# Substitutions in a minibinder against a carboxymuconolactone decarboxylase family protein

The target is a carboxymuconolactone decarboxylase family protein from a Chloroflexota bacterium.

Target sequence: MDSETRKNQLLEKYNRRAIETGMRLQGEFFLRLVHEFDELDPQWTQVWLTWIYDHMYNRRKLDDKTRVLIIIGECVVADEAVQLPNHIRSALRMGATPDEIQEVILQAHIYAGMPRMIKGMRIFRELMRDLGLLNLTDPPFRGDAREPDLAANGPQGGSNG

Starting binder: RRSRREVGARFLDVLQELRRSGGRPGAAAREAIRAFMAGLDPEQQRRFTRHIVRLLDAADDPAAFRREYREIRREVRRLARR

The predicted pose of the binder on its target:
């Protein structure tokens, strides 16, 4: 339960840079994730930490915010709904705005198709509602694109329910 | 109709209660969070969003949660003095 104790135990077995990188991205949640994997298979956990958190995330060609936004898109394409909320929180932690995250999820439909994008969008909007941020994002299907020239501006006679 | 100080106080109460609810706010808690965030400018909204995320990520660690909560409380009180 104590994150400091958990961190110290993991540092006896695993690379410090990997552990600190994961904590930078995901906070104390990361330590629980590593602990779960350590209980499952320490050899696999060593490979996983080394490849992703010690090496890939420290290659420096992309900053943390950019990498996490890309991972969100990958989760939508792969239909990875379990880890998606964790990565959305990580993106917010790294300074991404709700609008930027929404745009990444929307764009994922290009290769993932509409159903996976809609599923990811629902997960995102539920989290934004929980954080009190839902009213701070555009509707997902209107976006910030220029409106078509239809000789009318905006909605008329509002039909809200 | 609530003052800035009252909205901030309700927000802090709700955040403290999140530990008991496992980090999942009910409808009243969501409204308190929304009301607080709606009164902030965009930079403040980003800052408090990061604070809330840090708090939730620390939910299972009482010492880390208290540390993040105290930081948030300090920032909320600073806003109320303006």
């Amino acid at each position: 339960m104590d994150s400091e104790t958990r961190k110290n135990q993991l540092l006896e077995k695993y690379n410090r840079r990997a552990i600190e990188t994961g904590m930078r991205l995901q906070g104390e949640f990361f330590l629980r994730l590593v602990h779960e994997f350590d209980e499952l298979d320490p050899q696999w956990t060593q490979v996983w930490l080394t490849w992703i958190y010690d090496h890939m995330y420290n290659r420096r060609k992309l900053d943390d915010k950019t990498r996490v936004l890309i991972i969100i898109g990958e989760c939508v394409v792969a239909d990875e709904a379990v880890q998606l909320p964790n990565h959305i929180r990580s993106a917010l932690r790294m300074g991404a705005t709700p609008d930027e995250i929404q745009e990444v999820i929307l764009q994922a439909h290009i290769y993932a198709g509409m159903p996976r994008m809609i599923k990811g969008m629902r997960i995102f909007r539920e989290l934004m509602r929980d954080l009190g941020l839902l009213n701070l994002t555009d509707p997902p299907f209107r976006g910030d694109a220029r409106e078509p020239d239809l000789a009318a501006n905006g909605p008329q006679g509002g039909s809200n329910g | 109709r609530r003052s800035r100080r009252e909205v901030g106080a309700r927000f802090l109460d709700v955040l403290q209660e999140l530990r008991r609810s496992g980090g999942r706010p009910g409808a009243a808690a969501r409204e308190a969070i929304r009301a607080f965030m709606a009164g902030l400018d965009p930079e403040q909204q980003r800052r408090f969003t990061r604070h809330i995320v840090r708090l939730l990520d620390a939910a299972d660690d009482p010492a880390a949660f208290r540390r993040e909560y105290r930081e948030i409380r300090r920032e909320v009180r600073r806003l109320a003095r303006r």

However plausible they look, all structures and binding effects here are computed, not measured.

## R54→I

Q: Binder R54, in helix 3, sits near the like charge of target R93. How does R54→I affect predicted binding?

A: Negatively. I54 only grazes R93, and binder D61 now lies near the like charge of target E28. Removing a repulsion is apparently not enough. The starting design remains the template, the best design so far and the basis for the next candidate.

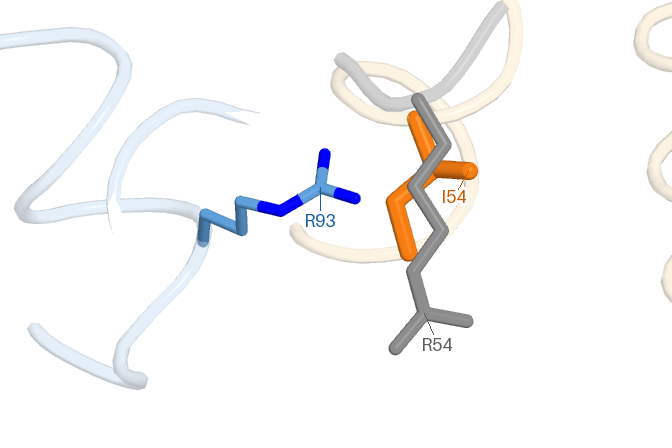
R54→I beside target R93, with the old side chain gray, the new one orange and target residues blue. Throughout, dashed lines are the polar contacts of just the one model drawn; some don't hold up in repeat predictions, and the text doesn't count them.

## R34→G, Q45→M, R46→N, R54→Y

Q: R34, in binder helix 2, brushes target G132 and N135. In helix 3, Q45 rests on target L136, R46 on target T97, and R54 is near target R93. What happens to predicted binding with these four substitutions?

A: It probably deteriorates sharply. No reliable bound arrangement emerges, so no single substitution can be blamed.

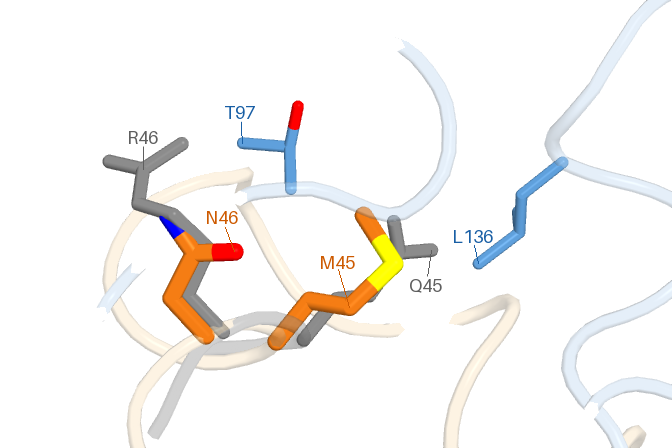
R46→N and Q45→M with target T97 and L136.

## T49→I, R50→P, R54→I, E68→H

Q: Binder T49 lies against target L92, R50 against target R93, and R54 near that same arginine. E68, in helix 4, has no lasting contact. Is this candidate likely to gain or lose affinity?

A: It is predicted to gain a great deal, and becomes the template. I49 reaches target L92, P98 and L133, a nonpolar patch that plausibly suits isoleucine better than threonine. P50 keeps the contact with R93, I54 grazes it, and H68 hydrogen-bonds to target E28. Binder R34 and R46 add backbone hydrogen bonds with target N135 and G95, respectively. The credit belongs to the set, even though R54→I was unfavorable alone.

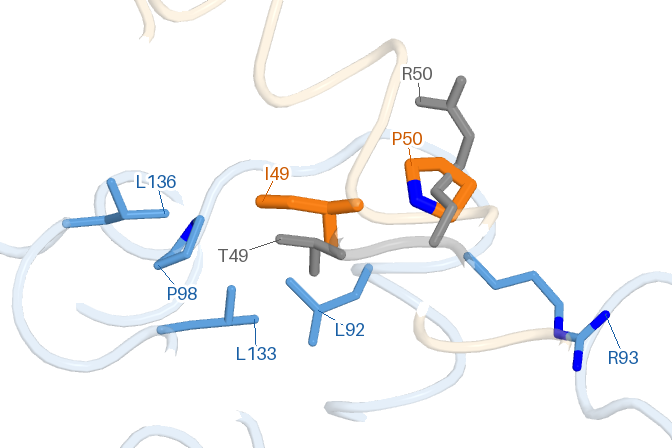
T49→I and R50→P with target L92, R93, P98, L133 and L136.

## R34→N, Q45→L, P50→V, D61→E

Q: Binder R34 bonds with target N135, Q45 touches target L136, and P50 touches target R93. D61, in a loop, hydrogen-bonds to target S3. How do these substitutions affect modelled binding?

A: Very negatively. The candidate finds no convincing placement. Several contact sites change at once, so the cause is unresolved.

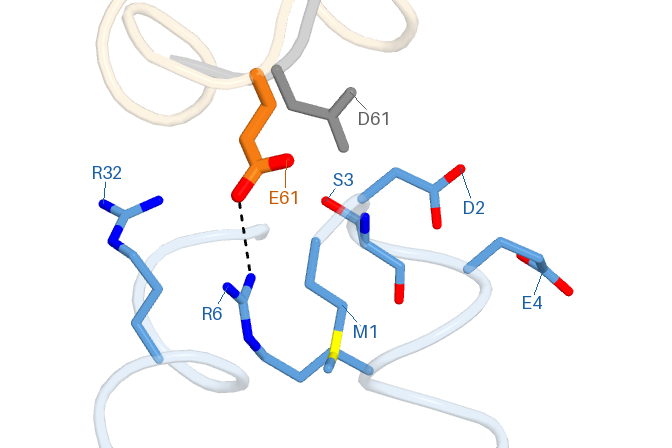
D61→E with target residues including D2, S3, E4 and R32.

## M37→H

Q: M37, in binder helix 2, nestles against target L133 and L136. What is expected when the binder carries M37→H?

A: Binding probably deteriorates greatly. H37 hardly reaches either leucine, the binder shifts, and helix 2 loses contacts with target D130, G132 and N135. A flexible, nonpolar methionine likely fits these leucines better than a rigid, polar ring.

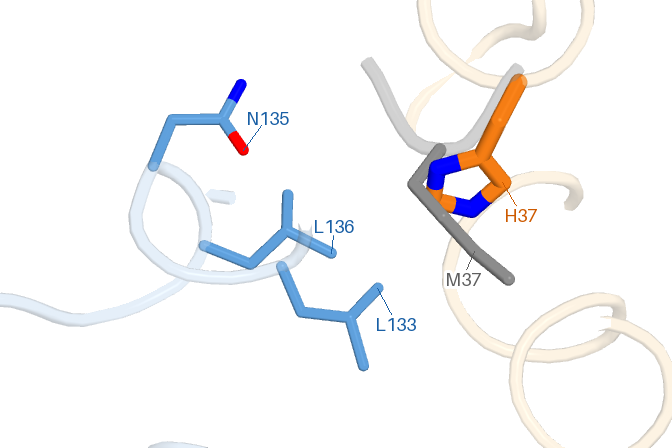
M37→H with target L133, N135 and L136.

## L56→S

Q: L56, in binder helix 3, only skims target L131. Is the L56→S candidate likely to gain or lose affinity?

A: It is predicted to gain, and becomes the template. S56 still only skims L131, while binder R30 picks up contact with target G132. These contacts do not clearly explain the improvement.

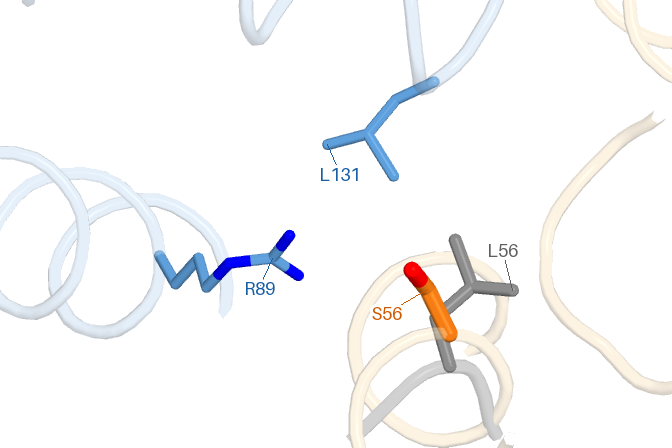
L56→S with target R89 and L131.

## R34→K, A38→M, I49→N, A64→M

Q: Binder R34 bonds with target N135, which loop residue A38 grazes. I49 occupies the target's nonpolar patch, and A64, in helix 4, meets target E28. How is predicted binding affected by these four substitutions?

A: Very negatively, with no dependable complex. Polar asparagine seems ill suited to the patch, but the other substitutions could matter as much.

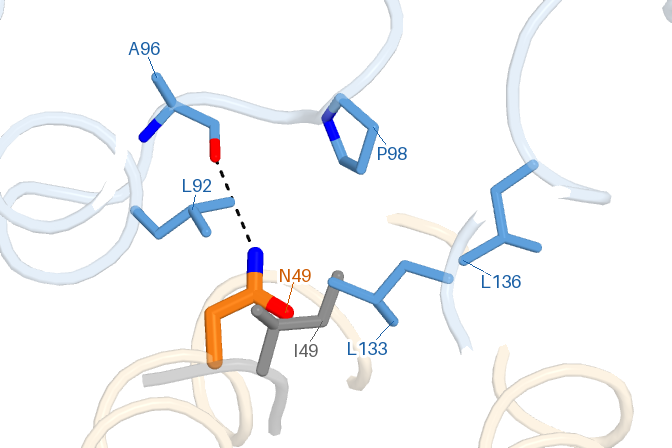
I49→N with target L92, A96, P98, L133 and L136.

## R30→P, Q45→E, I49→T, I54→R

Q: R30, in binder helix 2, lies against target D130 and G132. Q45 touches target L136, I49 fills the patch, and I54 grazes target R93. What happens to modelled binding with this set?

A: It probably deteriorates steeply. P30 keeps only G132, E45 nearly leaves L136, and T49 retains only target L92. R54 brings positive charge back beside R93. Thinner nonpolar packing is a plausible contributor, though no substitution is isolated.

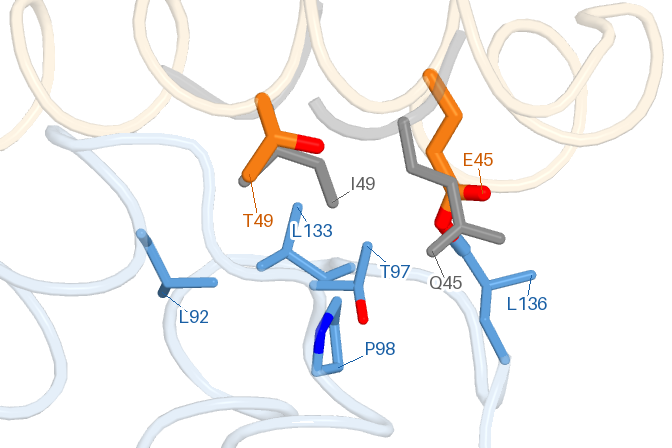
I49→T and Q45→E with target L92, T97, P98, L133 and L136.

## A38→S, R46→N, P50→E, I54→R

Q: Binder R46 hydrogen-bonds to the backbone of target G95, rests on target T97 and forms a salt bridge with target E100. A38 grazes target N135, while P50 and I54 adjoin target R93. Is affinity likely to rise or fall with these substitutions?

A: It is predicted to fall a long way. N46 barely reaches G95 and T97, S38 loses steady contact, E50 moves to G95, and R54 presses against R93. Asparagine is short and uncharged, so the lost salt bridge may be part of the cost.

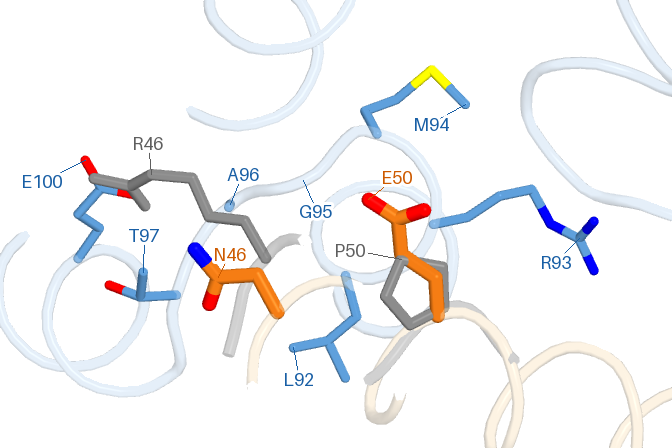
R46→N and P50→E with target R93, G95, T97 and E100.

## P25→M

Q: P25, in a binder loop, lightly touches target D130 and L131. How does P25→M affect predicted binding?

A: Very negatively. M25 does settle against target L131 and G132, but binder R30, R34 and M37 lose contacts with target D130, N135 and L133, respectively. The longer side chain, or the loss of proline's rigidity, may unseat helix 2.

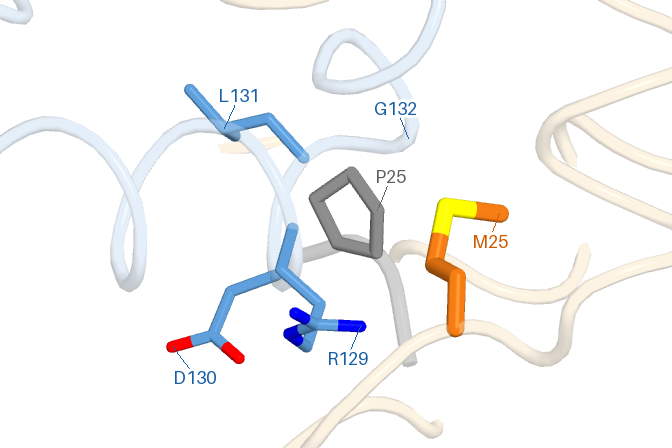
P25→M with target R129, D130, L131 and G132, the old binder overlaid on the new pose.

## A38→S, P42→Y, Q45→L, A64→V

Q: Binder A38 grazes target N135, and P42, in helix 3, grazes target T97. Q45 contacts target L136, and A64 target E28. What is expected when all four change?

A: Binding probably deteriorates severely, and no trustworthy arrangement appears. Every candidate that replaces Q45 fares badly, but always alongside other substitutions.

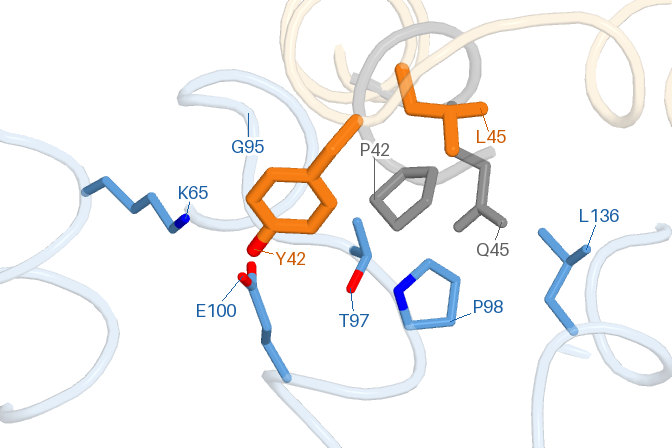
P42→Y and Q45→L near target T97, P98 and L136, the candidate overlaid on the template's pose.

## D57→S

Q: D57, in binder helix 3, forms salt bridges with target R89 and R93. Is D57→S likely to gain or lose affinity?

A: A large loss is predicted. S57 only brushes R93, and the binder's backbone hydrogen bonds with target N135 and G95 disappear too. The arginine pair probably needs a negative partner, which serine cannot supply.

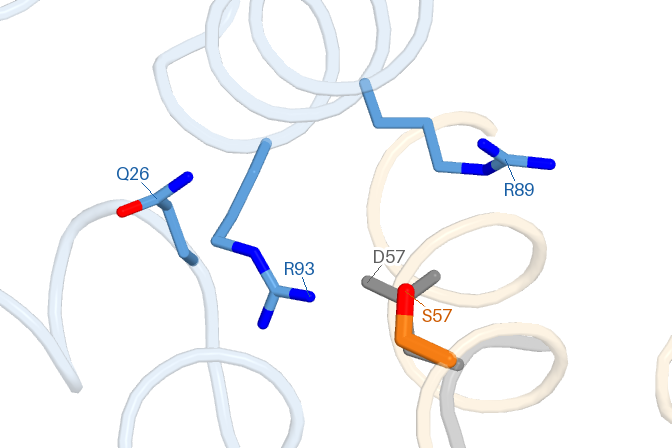
D57→S with target Q26, R89 and R93.

## P42→E

Q: Binder P42 has only glancing contact with target T97. How is modelled binding affected by P42→E?

A: It isn't, really. E42 sits more fully against T97 but forms no salt bridge, suggesting a tolerant edge position. The template keeps proline.

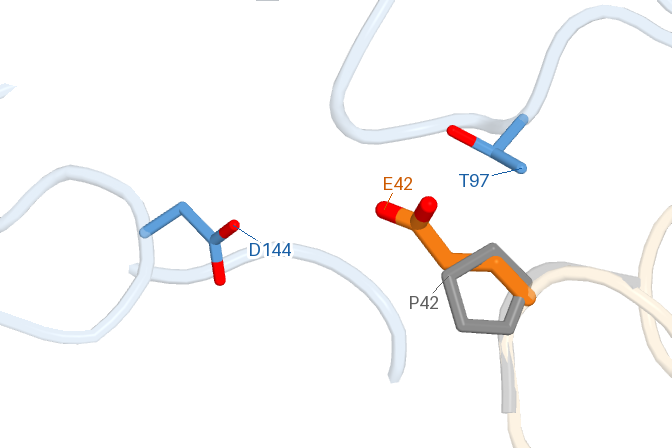
P42→E with target T97 and D144.

## R82→Q

Q: R82, the binder's last residue, has no persistent target contact. What happens to predicted binding with R82→Q?

A: It probably stays level, and the template is unchanged. Q82 also stays clear of the target. Elsewhere, binder V53 gains contact with target R93, and binder R67 loses its salt bridge with target E28, which may therefore be dispensable.

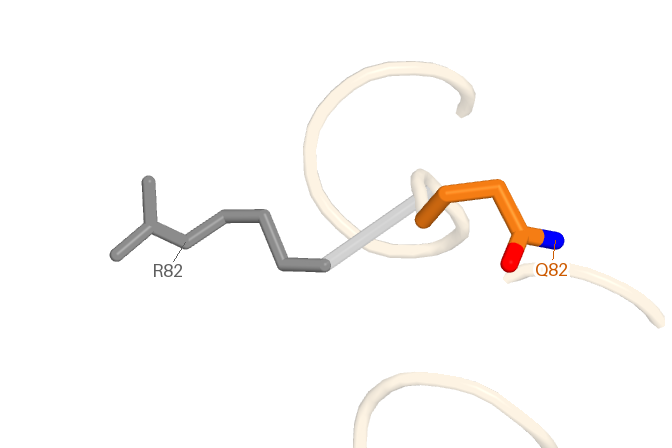
R82→Q, with the old binder overlaid on the new pose and no target residue near enough to draw.

## I33→V, P42→E, P50→R, I54→R

Q: I33, in binder helix 2, rests on target G132. P42 grazes target T97, and P50 and I54 adjoin target R93. Is this candidate likely to gain or lose affinity?

A: It is predicted to lose. V33 and R50 keep the old partners, but E42 and R54 make no steady contact. Binder R24 gains a salt bridge with target E126, while helix 2 loses contacts with target D130, L133 and N135. That loosening may explain the decline, though its source is unclear.

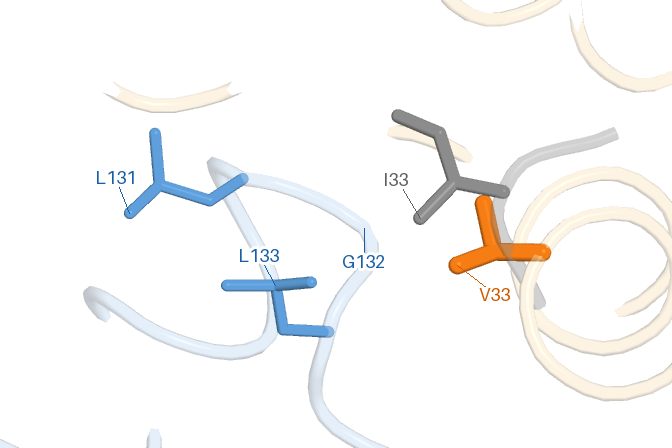
I33→V with target L131, G132 and L133.

## D57→K

Q: Binder D57 pairs with target R89 and R93. How does D57→K affect predicted binding?

A: Negatively. The salt bridges vanish, and K57 places positive charge near R89. It also lies against target F29 and hydrogen-bonds to target N86, which may be why it costs less than serine.

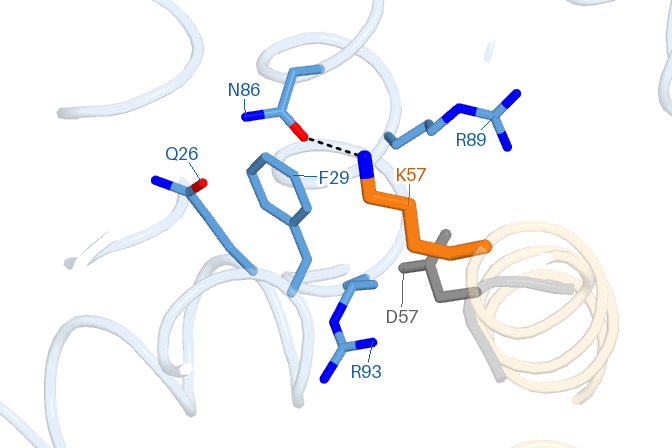
D57→K with target Q26, F29, N86, R89 and R93.

## The best design and what the target wants

The best design carries T49→I, R50→P, R54→I, L56→S and E68→H. It is predicted to bind far better than the start, with a confidently modelled interface.

Final binder: RRSRREVGARFLDVLQELRRSGGRPGAAAREAIRAFMAGLDPEQQRRFIPHIVILSDAADDPAAFRRHYREIRREVRRLARR

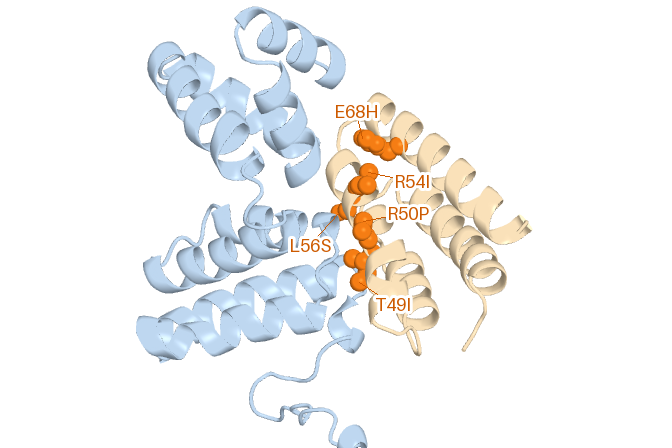
The final complex, target pale blue and binder pale orange, with side chains that differ from the start as orange spheres.

The predictions most clearly favor aspartate at binder position 57, facing target R89 and R93, and flexible, nonpolar methionine at 37, against target L133 and L136. Single substitutions also favor proline over methionine at 25 and serine over leucine at 56.

Evidence from combined substitutions is less direct. It favors nonpolar isoleucine at 49 for target L92, P98 and L133, and a long, positive arginine at 46 for target G95 and E100. Uncharged residues at 50 and 54 and histidine at 68, facing target E28, are favored as part of a set. Binder Q45, V53 and D61 also hold contacts, but are never tested alone.

The predictions argue against removing the negative charge at 57, placing polar side chains at 37 or 49, and disturbing helix 2 along target D130 to L136. Many weaker candidates lose the backbone hydrogen bond between binder R34 and target N135, even when they gain contacts elsewhere.